# Nanobody edits against a transglycosylase SLT domain protein

Target, a transglycosylase SLT domain-containing protein from the Terrabacteria group: MQDLIRGAFQPLGDGAVNWAEKIAWCESRYDPNAVNSESDAAGLFQFLPSTWAGTPFASASPFDPSANAHAAAWLLQTYGPNQWECNGVVSG

Starting nanobody: QVQLVESGGGLVQPRGSLRLSCAASGFTVGRYFTSWYRQAPGKEREMVSTIVPNGDYTNYSDSVKGRFTISRDNAKNTVYLHMNSLKPEDTAVYYCNANLKRGNPWGQGTQVTVSS

A model of the two together, with the target as the first chain:
Amino acid sequence: MQDLIRGAFQPLGDGAVNWAEKIAWCESRYDPNAVNSESDAAGLFQFLPSTWAGTPFASASPFDPSANAHAAAWLLQTYGPNQWECNGVVSG
Amino acid sequence: QVQLVESGGGLVQPRGSLRLSCAASGFTVGRYFTSWYRQAPGKEREMVSTIVPNGDYTNYSDSVKGRFTISRDNAKNTVYLHMNSLKPEDTAVYYCNANLKRGNPWGQGTQVTVSS
Repeated sequence: MQDLIRGAFQPLGDGAVNWAEKIAWCESRYDPNAVNSESDAAGLFQFLPSTWAGTPFASASPFDPSANAHAAAWLLQTYGPNQWECNGVVSG
Repeated sequence: QVQLVESGGGLVQPRGSLRLSCAASGFTVGRYFTSWYRQAPGKEREMVSTIVPNGDYTNYSDSVKGRFTISRDNAKNTVYLHMNSLKPEDTAVYYCNANLKRGNPWGQGTQVTVSS
């Protein structure tokens, strides 16, 4: 799972790669099938259904770890790291 | 100045093929996610295909999977959409867009019309 995350974030630089590894562990513990039963947040980077629908990867499953990781890289590059609750934990 | 210019649209018969081009200037297209969107009259703009910065992953809407292929030529700073097996439902204005920061500009688009 870490190699997949590294590949998806590599174009954004080593800082983004290191950040993403920490975020994915905090959000899902690298489980591509993770679901938060209260929010329905899904997959490796714990996308809310509404957030997922707004990405250019909406036609893919959020449980596809390649799609999820690339969507997360897209979201980070577009809107920054504050889209993830765990950002406050891993950045602090 | 950042600019994306779409071209290559036209009138085509069903089952025909077309290649759209998205020429970027003012930024390196390979450092961003580039997407093709389309908007038919009376409909909302919808994502068609996306290519990631290093080009090793592509995504397609269900309606175009197996028929359309996105590609990028970094030397020409240009992204392409190869459209095959075209259907009347593919009739729309096609736009390309990069995930630059907030306020990403949309181009004028290129009209694709598939006759029935």

Residues are numbered sequentially along each chain, without an antibody numbering scheme. Every structure and binding outcome here came from computation, not from experiment.

The site combined a target loop, Pro56 to Ala60, with a helical face bearing Ser66, Ala67, His70, Ala73, Trp74, Gln77 and Thr78. Pro11, on another helix, lay to one side. In the starting model, the binder's CDR2 and nearby framework covered the loop, with CDR2 also reaching His70 and Pro11. CDR1 met Phe57, Ala73, Trp74 and Gln77, while CDR3 met Trp74, Gln77 and Thr78.

Each mutant was built from and compared with the reference, meaning the best design up to that point.

## Asn99Ser

Introducing Asn99Ser raised predicted binding. In CDR3, Asn99 had rested against the target's Trp74 and hydrogen-bonded to Gln77 and Thr78. Serine kept only the bond to Gln77, but elsewhere the binder's Phe33 reached the target's His70, and its Thr50 reached Phe57. The shorter side chain may have let the neighbouring surfaces settle closer together. Ser99 was carried forward.

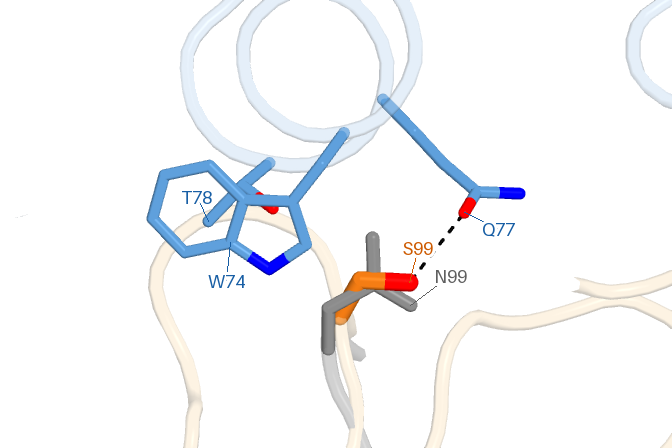
Asn99Ser beside target Trp74, Gln77 and Thr78, with the old side chain gray, the new one orange and target residues blue. Dashes in these pictures mark polar contacts in a single prediction; the description keeps to bonds found in a majority of the models.

## Asn54Lys and Arg102Gly

When Asn54Lys and Arg102Gly were introduced, the computed verdict was a large improvement. In CDR2, Lys54 lay against the target's Pro11, as asparagine had. In CDR3, Arg102 had only grazed the target's Thr78 and Tyr79, whereas Gly102 formed a main-chain hydrogen bond with the backbone of Thr78. The binder's Thr50 lost its contact with Phe57.

Glycine can adopt backbone angles that other residues resist, which could explain the new bond, although neither edit was tested alone. Both entered the reference.

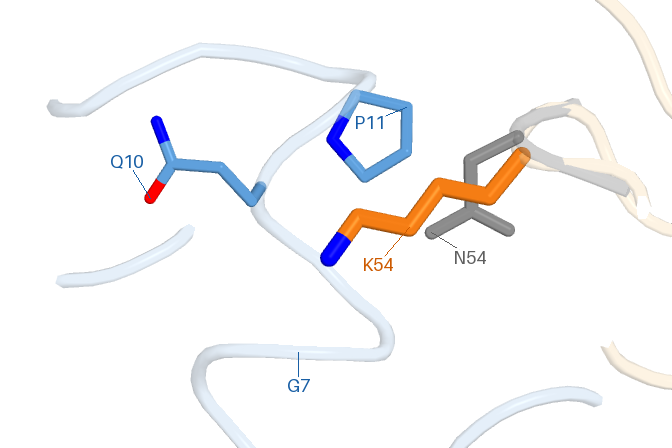
Asn54Lys near target Gly7, Gln10 and Pro11.

## Ser99Leu and Gly102Arg

With Ser99Leu and Gly102Arg, the binder was predicted to grip far worse. Leu99 pressed against the target's Trp74 and Gln77, bonding to the latter through its backbone. Arg102 gave up the bond to Thr78 and found no stable partner. CDR1 also loosened: Arg31 and Tyr32 lost the target's Gln77, and Phe33 lost His70. Added bulk in CDR3 may have displaced the adjacent loop. Neither edit was kept.

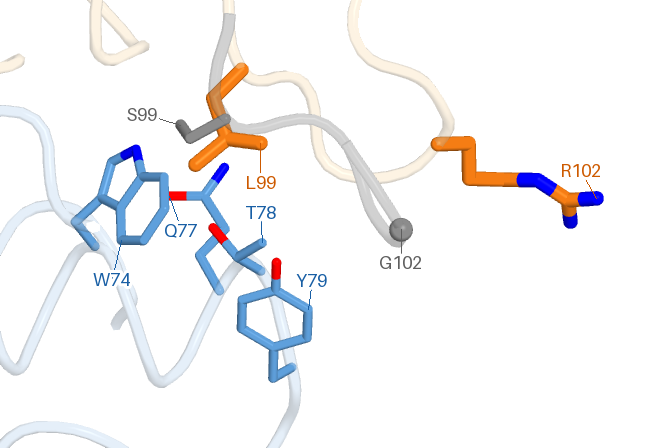
Ser99Leu and Gly102Arg with target Trp74, Gln77, Thr78 and Tyr79.

## Ser35Met and Ser99Tyr

Ser35Met with Ser99Tyr scored as a large predicted loss. Ser35, in CDR1, had just brushed the target's Pro56, and Ser99 had bonded to Gln77. The mutant could not be placed reliably on the target, so its contacts were unknown. Crowding was plausible, since both serines had become much larger residues. The reference stood.

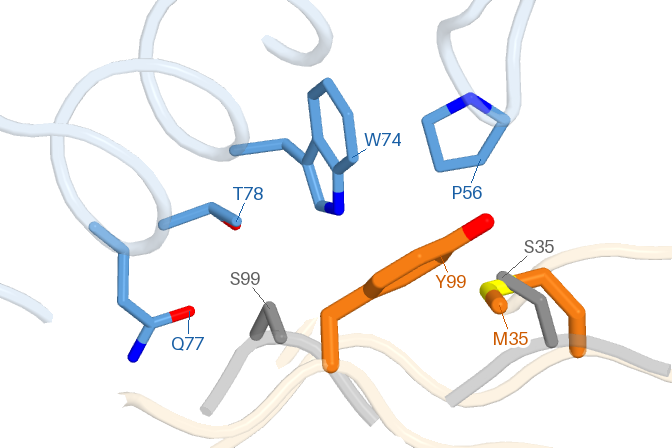
Ser99Tyr and Ser35Met with target Pro56, Trp74, Gln77 and Thr78.

## Thr50Tyr, Tyr57Asn and Gly102Pro

Predicted binding strength for the Thr50Tyr, Tyr57Asn and Gly102Pro mutant was far below that of the reference. In CDR2, Thr50 had touched the target's Pro56 and bonded to its backbone, while Tyr57 had covered Phe57, Ser66 and His70. Gly102 had held the backbone of Thr78.

No dependable model of the complex emerged. Tyr50 added bulk, Asn57 removed an aromatic surface, and Pro102 stiffened the backbone and removed its amide hydrogen. Any of these could have been responsible, and all were discarded.

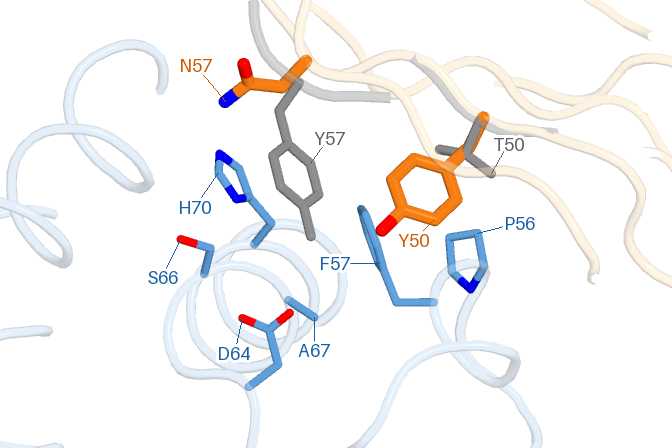
Thr50Tyr and Tyr57Asn, laid onto the earlier design's pose, with target Pro56, Phe57, Ser66 and His70.

## Ser35Thr

Introducing Ser35Thr strengthened modelled binding. Where serine had scarcely reached the target's Pro56, threonine sat against it. The binder's Thr50 also regained Phe57, and its Tyr57 formed a hydrogen bond to the backbone of the target's Ala67. The extra methyl group probably filled a small gap beside the proline ring while preserving the hydroxyl. Thr35 joined the reference.

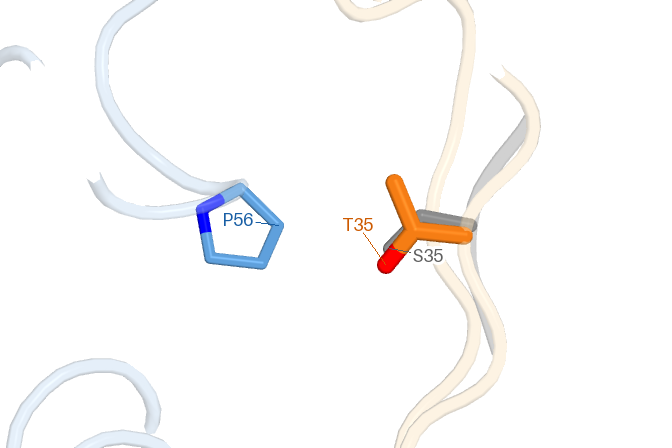
Ser35Thr beside target Pro56.

## Leu100Phe

When Leu100Phe was introduced, the computed verdict was essentially no change. Leu100, in CDR3, had been at the fringe of the target's Thr78, and phenylalanine only skimmed Gln77 and Thr78. The larger ring apparently found little surface to bury. Leu100 was retained.

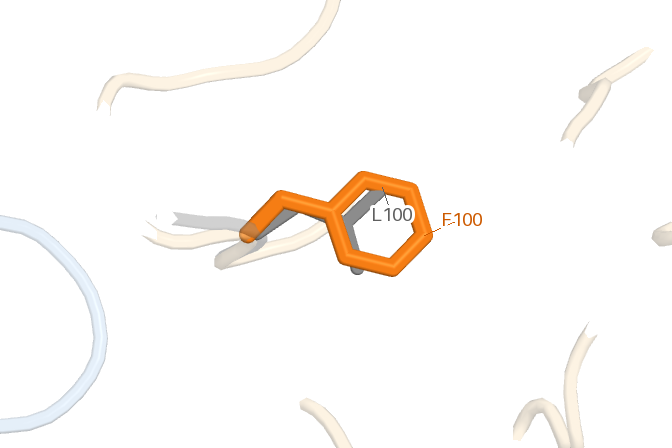
Leu100Phe, with no target residue close enough to be drawn.

## Asn59Ile

With Asn59Ile, the modelled grip on the target was much weaker. Asn59, in CDR2, had hydrogen-bonded to the target's Ser59 and Pro56 backbone while leaning on Phe57. Isoleucine touched Phe57 and Ala60, but its side chain could form no hydrogen bonds. The binder's Thr50 picked up a bond to the Pro56 backbone, and Tyr57 lost its bond to Ala67.

This part of the target loop seemed to need a polar partner, for which added hydrophobic contact was a poor substitute. Asn59 stayed.

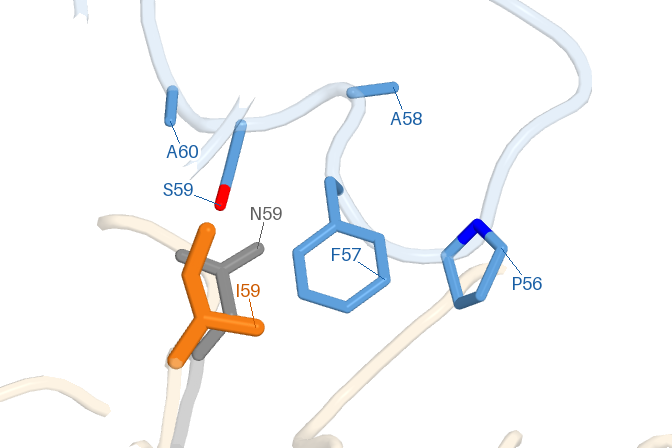
Asn59Ile against the target loop from Pro56 to Ala60.

## Val52Ser

Val52Ser scored as a large predicted loss. Val52, in CDR2, had nestled against the target's Phe57 and His70, and the mutant yielded no trustworthy bound arrangement. With the surrounding residues unchanged, a small polar serine probably left the space beside those rings poorly filled. The edit was not kept.

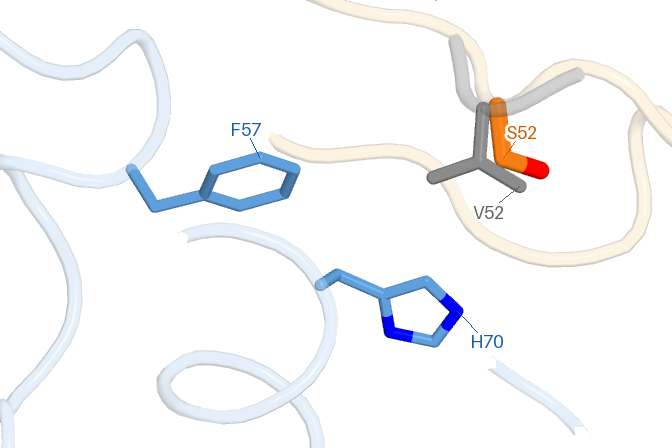
Val52Ser, laid onto the earlier design's pose, with target Phe57 and His70.

## Thr35Ser, Lys54Asn and Ser99Asn

Binding for the Thr35Ser, Lys54Asn and Ser99Asn mutant was computed to be far weaker than for the reference. These reversions left only Gly102 of the accepted edits. Ser35 drew back from the target's Pro56. Asn54 rested on Pro11, which Lys54 now only brushed, and Asn99 recovered Trp74 and Thr78 alongside Gln77.

However, the binder's Phe33 lost His70 and its Thr50 lost Phe57, the very contacts that had appeared with Ser99. Close fit against these target rings seemed to matter more than the recovered contacts. The reference was unchanged.

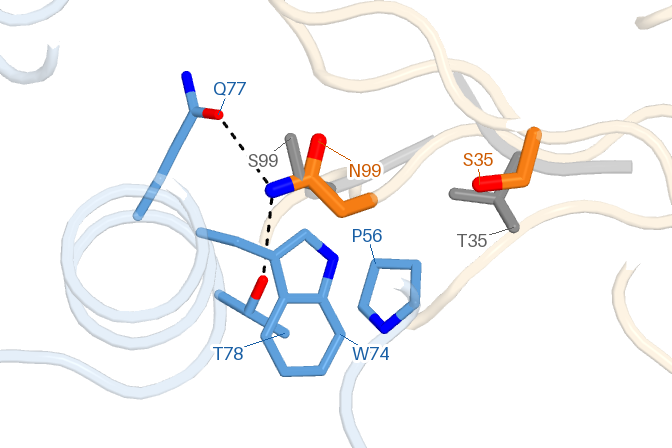
Ser99Asn and Thr35Ser with target Pro56, Trp74, Gln77 and Thr78.

## Val52Ser and Lys101Leu

Introducing Val52Ser and Lys101Leu sharply lowered predicted binding. Ser52 lost the target's Phe57 and hardly reached His70. In CDR3, Lys101 had been marginal to Gln77 and Thr78, whereas Leu101 lay against the target's Tyr79 and made a backbone-to-backbone bond with Gln77.

The binder's Phe33 gained a backbone bond to Gln77, Lys54 closed on Pro11 and Ser99 reached Trp74, while Tyr57 lost its bond to Ala67. The gains apparently could not offset the gap left by valine. Both edits were dropped.

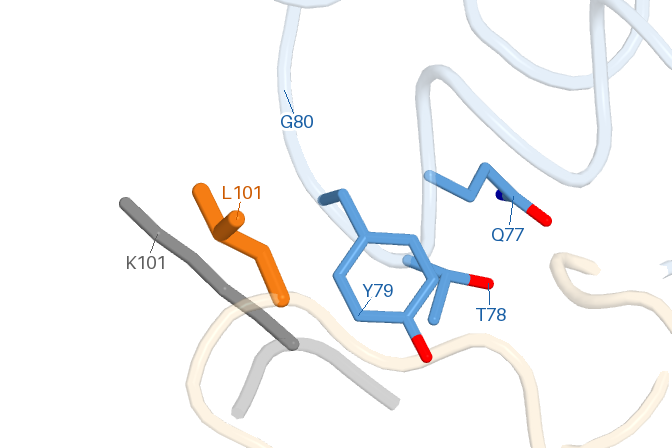
Lys101Leu near target Gln77, Thr78, Tyr79 and Gly80.

## Arg31Leu, Lys54Asn and Ser99Leu

When Arg31Leu, Lys54Asn and Ser99Leu were introduced, the predicted verdict was severe impairment. The backbone of Arg31, in CDR1, and Ser99 had both bonded to the target's Gln77, while Lys54 had hovered near Gly7 and Pro11. The mutant's placement was too uncertain to reveal a cause, though the result fitted the earlier losses involving bulk at position 99. None of the edits was kept.

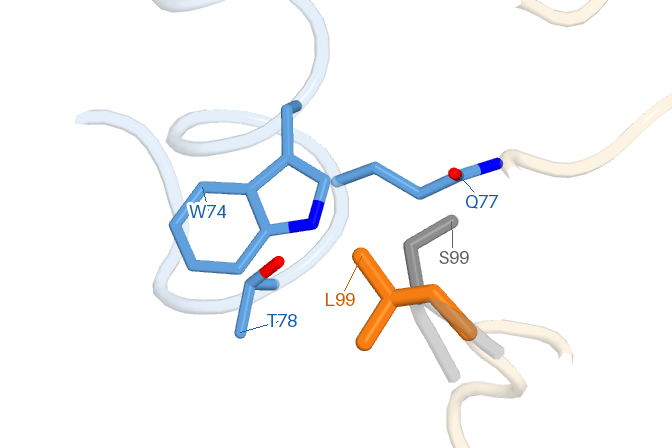
Ser99Leu with target Trp74, Gln77 and Thr78.

## Phe33Tyr and Val52Phe

With Phe33Tyr and Val52Phe, the binder was expected to hold the target far less well. Phe33 had lain against the target's Phe57, His70, Ala73 and Trp74, sharing Phe57 and His70 with Val52. The model offered no credible docking for the mutant. Enlarging both residues may have overfilled their common space. The reference stood.

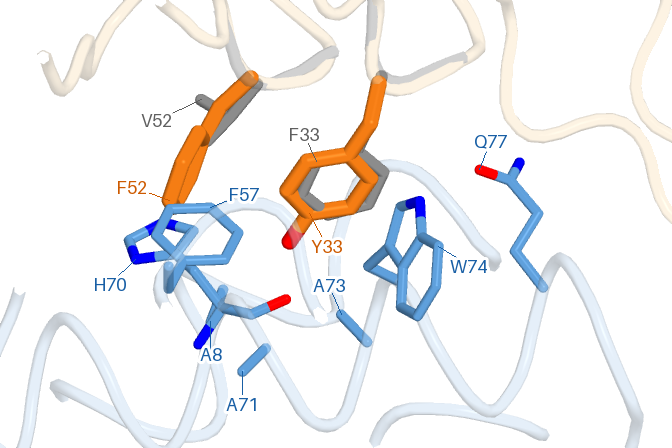
Phe33Tyr and Val52Phe, laid onto the earlier design's pose, with target Phe57, His70, Ala73 and Trp74.

## Phe33Tyr, Val52Ser and Asn104Ser

Phe33Tyr, Val52Ser and Asn104Ser together scored as a predicted gain. Tyr33 preserved the contacts of phenylalanine and added hydrogen bonding to the target's His70, including its backbone. Ser52 only skimmed His70, and CDR3 position 104 had no lasting target contact before or after. The binder's Lys54 settled against Pro11 and Ser99 against Trp74, while Tyr57 lost its bond to Ala67.

Ser52 had fared badly beside Phe33, and Tyr33 had fared badly beside Phe52. One reading was that serine made room for the tyrosine hydroxyl, which in turn occupied space vacated by valine. No mutant isolated that pairing or excluded a role for Ser104. All three edits were carried forward.

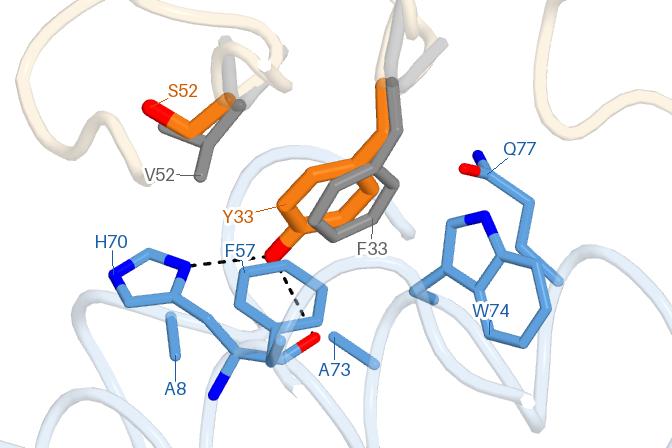
Phe33Tyr and Val52Ser with target Phe57, His70, Ala73 and Trp74.

## Ser99Tyr

Modelled binding strength for the Ser99Tyr mutant was far lower than for the reference. Serine had touched the target's Trp74 and bonded to Gln77. Tyrosine kept Trp74 and reached Pro56, but lost the Gln77 bond. The binder's Thr50 gained a bond to the Pro56 backbone, while Asn59 lost Phe57 and Gly102 lost Thr78. The ring probably pushed CDR3 out of position. Ser99 remained.

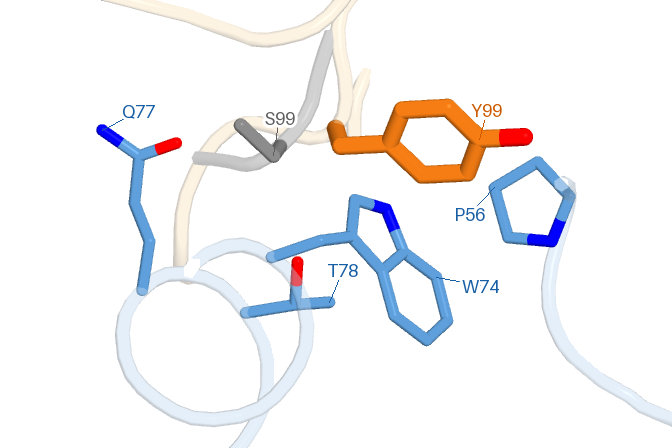
Ser99Tyr with target Pro56, Trp74, Gln77 and Thr78.

## Tyr33Leu and Tyr57Leu

Introducing Tyr33Leu and Tyr57Leu greatly reduced predicted binding. Between them, the tyrosines had covered the target's Phe57, Ser66, Ala67, His70, Ala73 and Trp74, with Tyr33 also bonding to His70. No convincing complex was obtained for the mutant. Leucine lacks both the flat ring and the hydroxyl, so hydrophobicity alone was probably insufficient at one or both positions. Neither edit was kept.

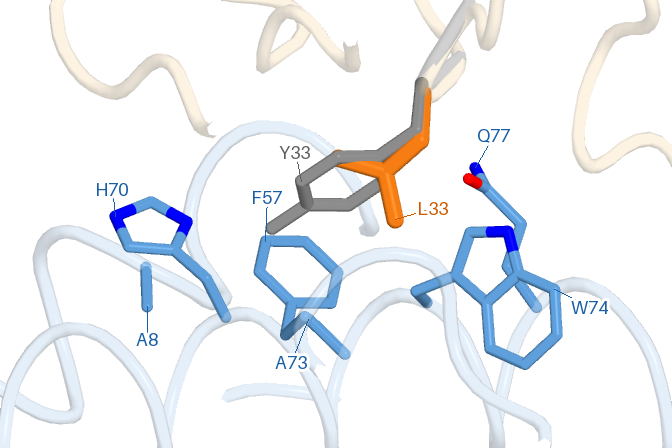
Tyr33Leu, laid onto the earlier design's pose, with target Phe57, His70, Ala73 and Trp74.

## The final design

The best design overall carried Phe33Tyr, Ser35Thr, Val52Ser, Asn54Lys, Asn99Ser, Arg102Gly and Asn104Ser. It was predicted to bind far better than the starting nanobody, and its interface was modelled with confidence.

Final sequence: QVQLVESGGGLVQPRGSLRLSCAASGFTVGRYYTTWYRQAPGKEREMVSTISPKGDYTNYSDSVKGRFTISRDNAKNTVYLHMNSLKPEDTAVYYCNASLKGGSPWGQGTQVTVSS

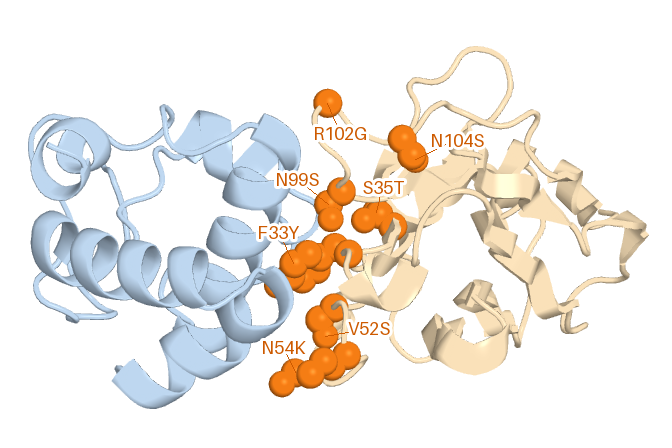
The whole final complex, with the target pale blue, the binder pale orange and side chains that differ from the start shown as orange spheres.

## What the predictions favored

The predictions favored aromatic cover over the target's Phe57 and His70, supplied by binder Tyr33 and Tyr57, with Tyr33 also hydrogen-bonding to His70. Positions 33 and 52 seemed best chosen together: valine at 52 suited Phe33, while serine succeeded only in the mutant carrying Tyr33 and Ser104.

Along the target loop, the models favored compact threonine at binder position 35, which joined Met47 and Thr50 around Pro56. Position 59 called for a polar side chain, with asparagine bonding to the target's Pro56 backbone and Ser59.

Near the target's Trp74, Gln77 and Thr78, the preference was for small residues in CDR3: serine at 99 and, on less direct evidence, glycine at 102. The binder's Arg31 backbone and Tyr32 also held Gln77. Position 100 tolerated phenylalanine without benefit, and the separate worth of Lys54 and Ser104 remained unresolved.

The predictions argued against bulk at 99, hydrophobic isoleucine at 59, serine at 52 beside Phe33, enlarging 33 and 52 together, and replacing both Tyr33 and Tyr57 with leucine.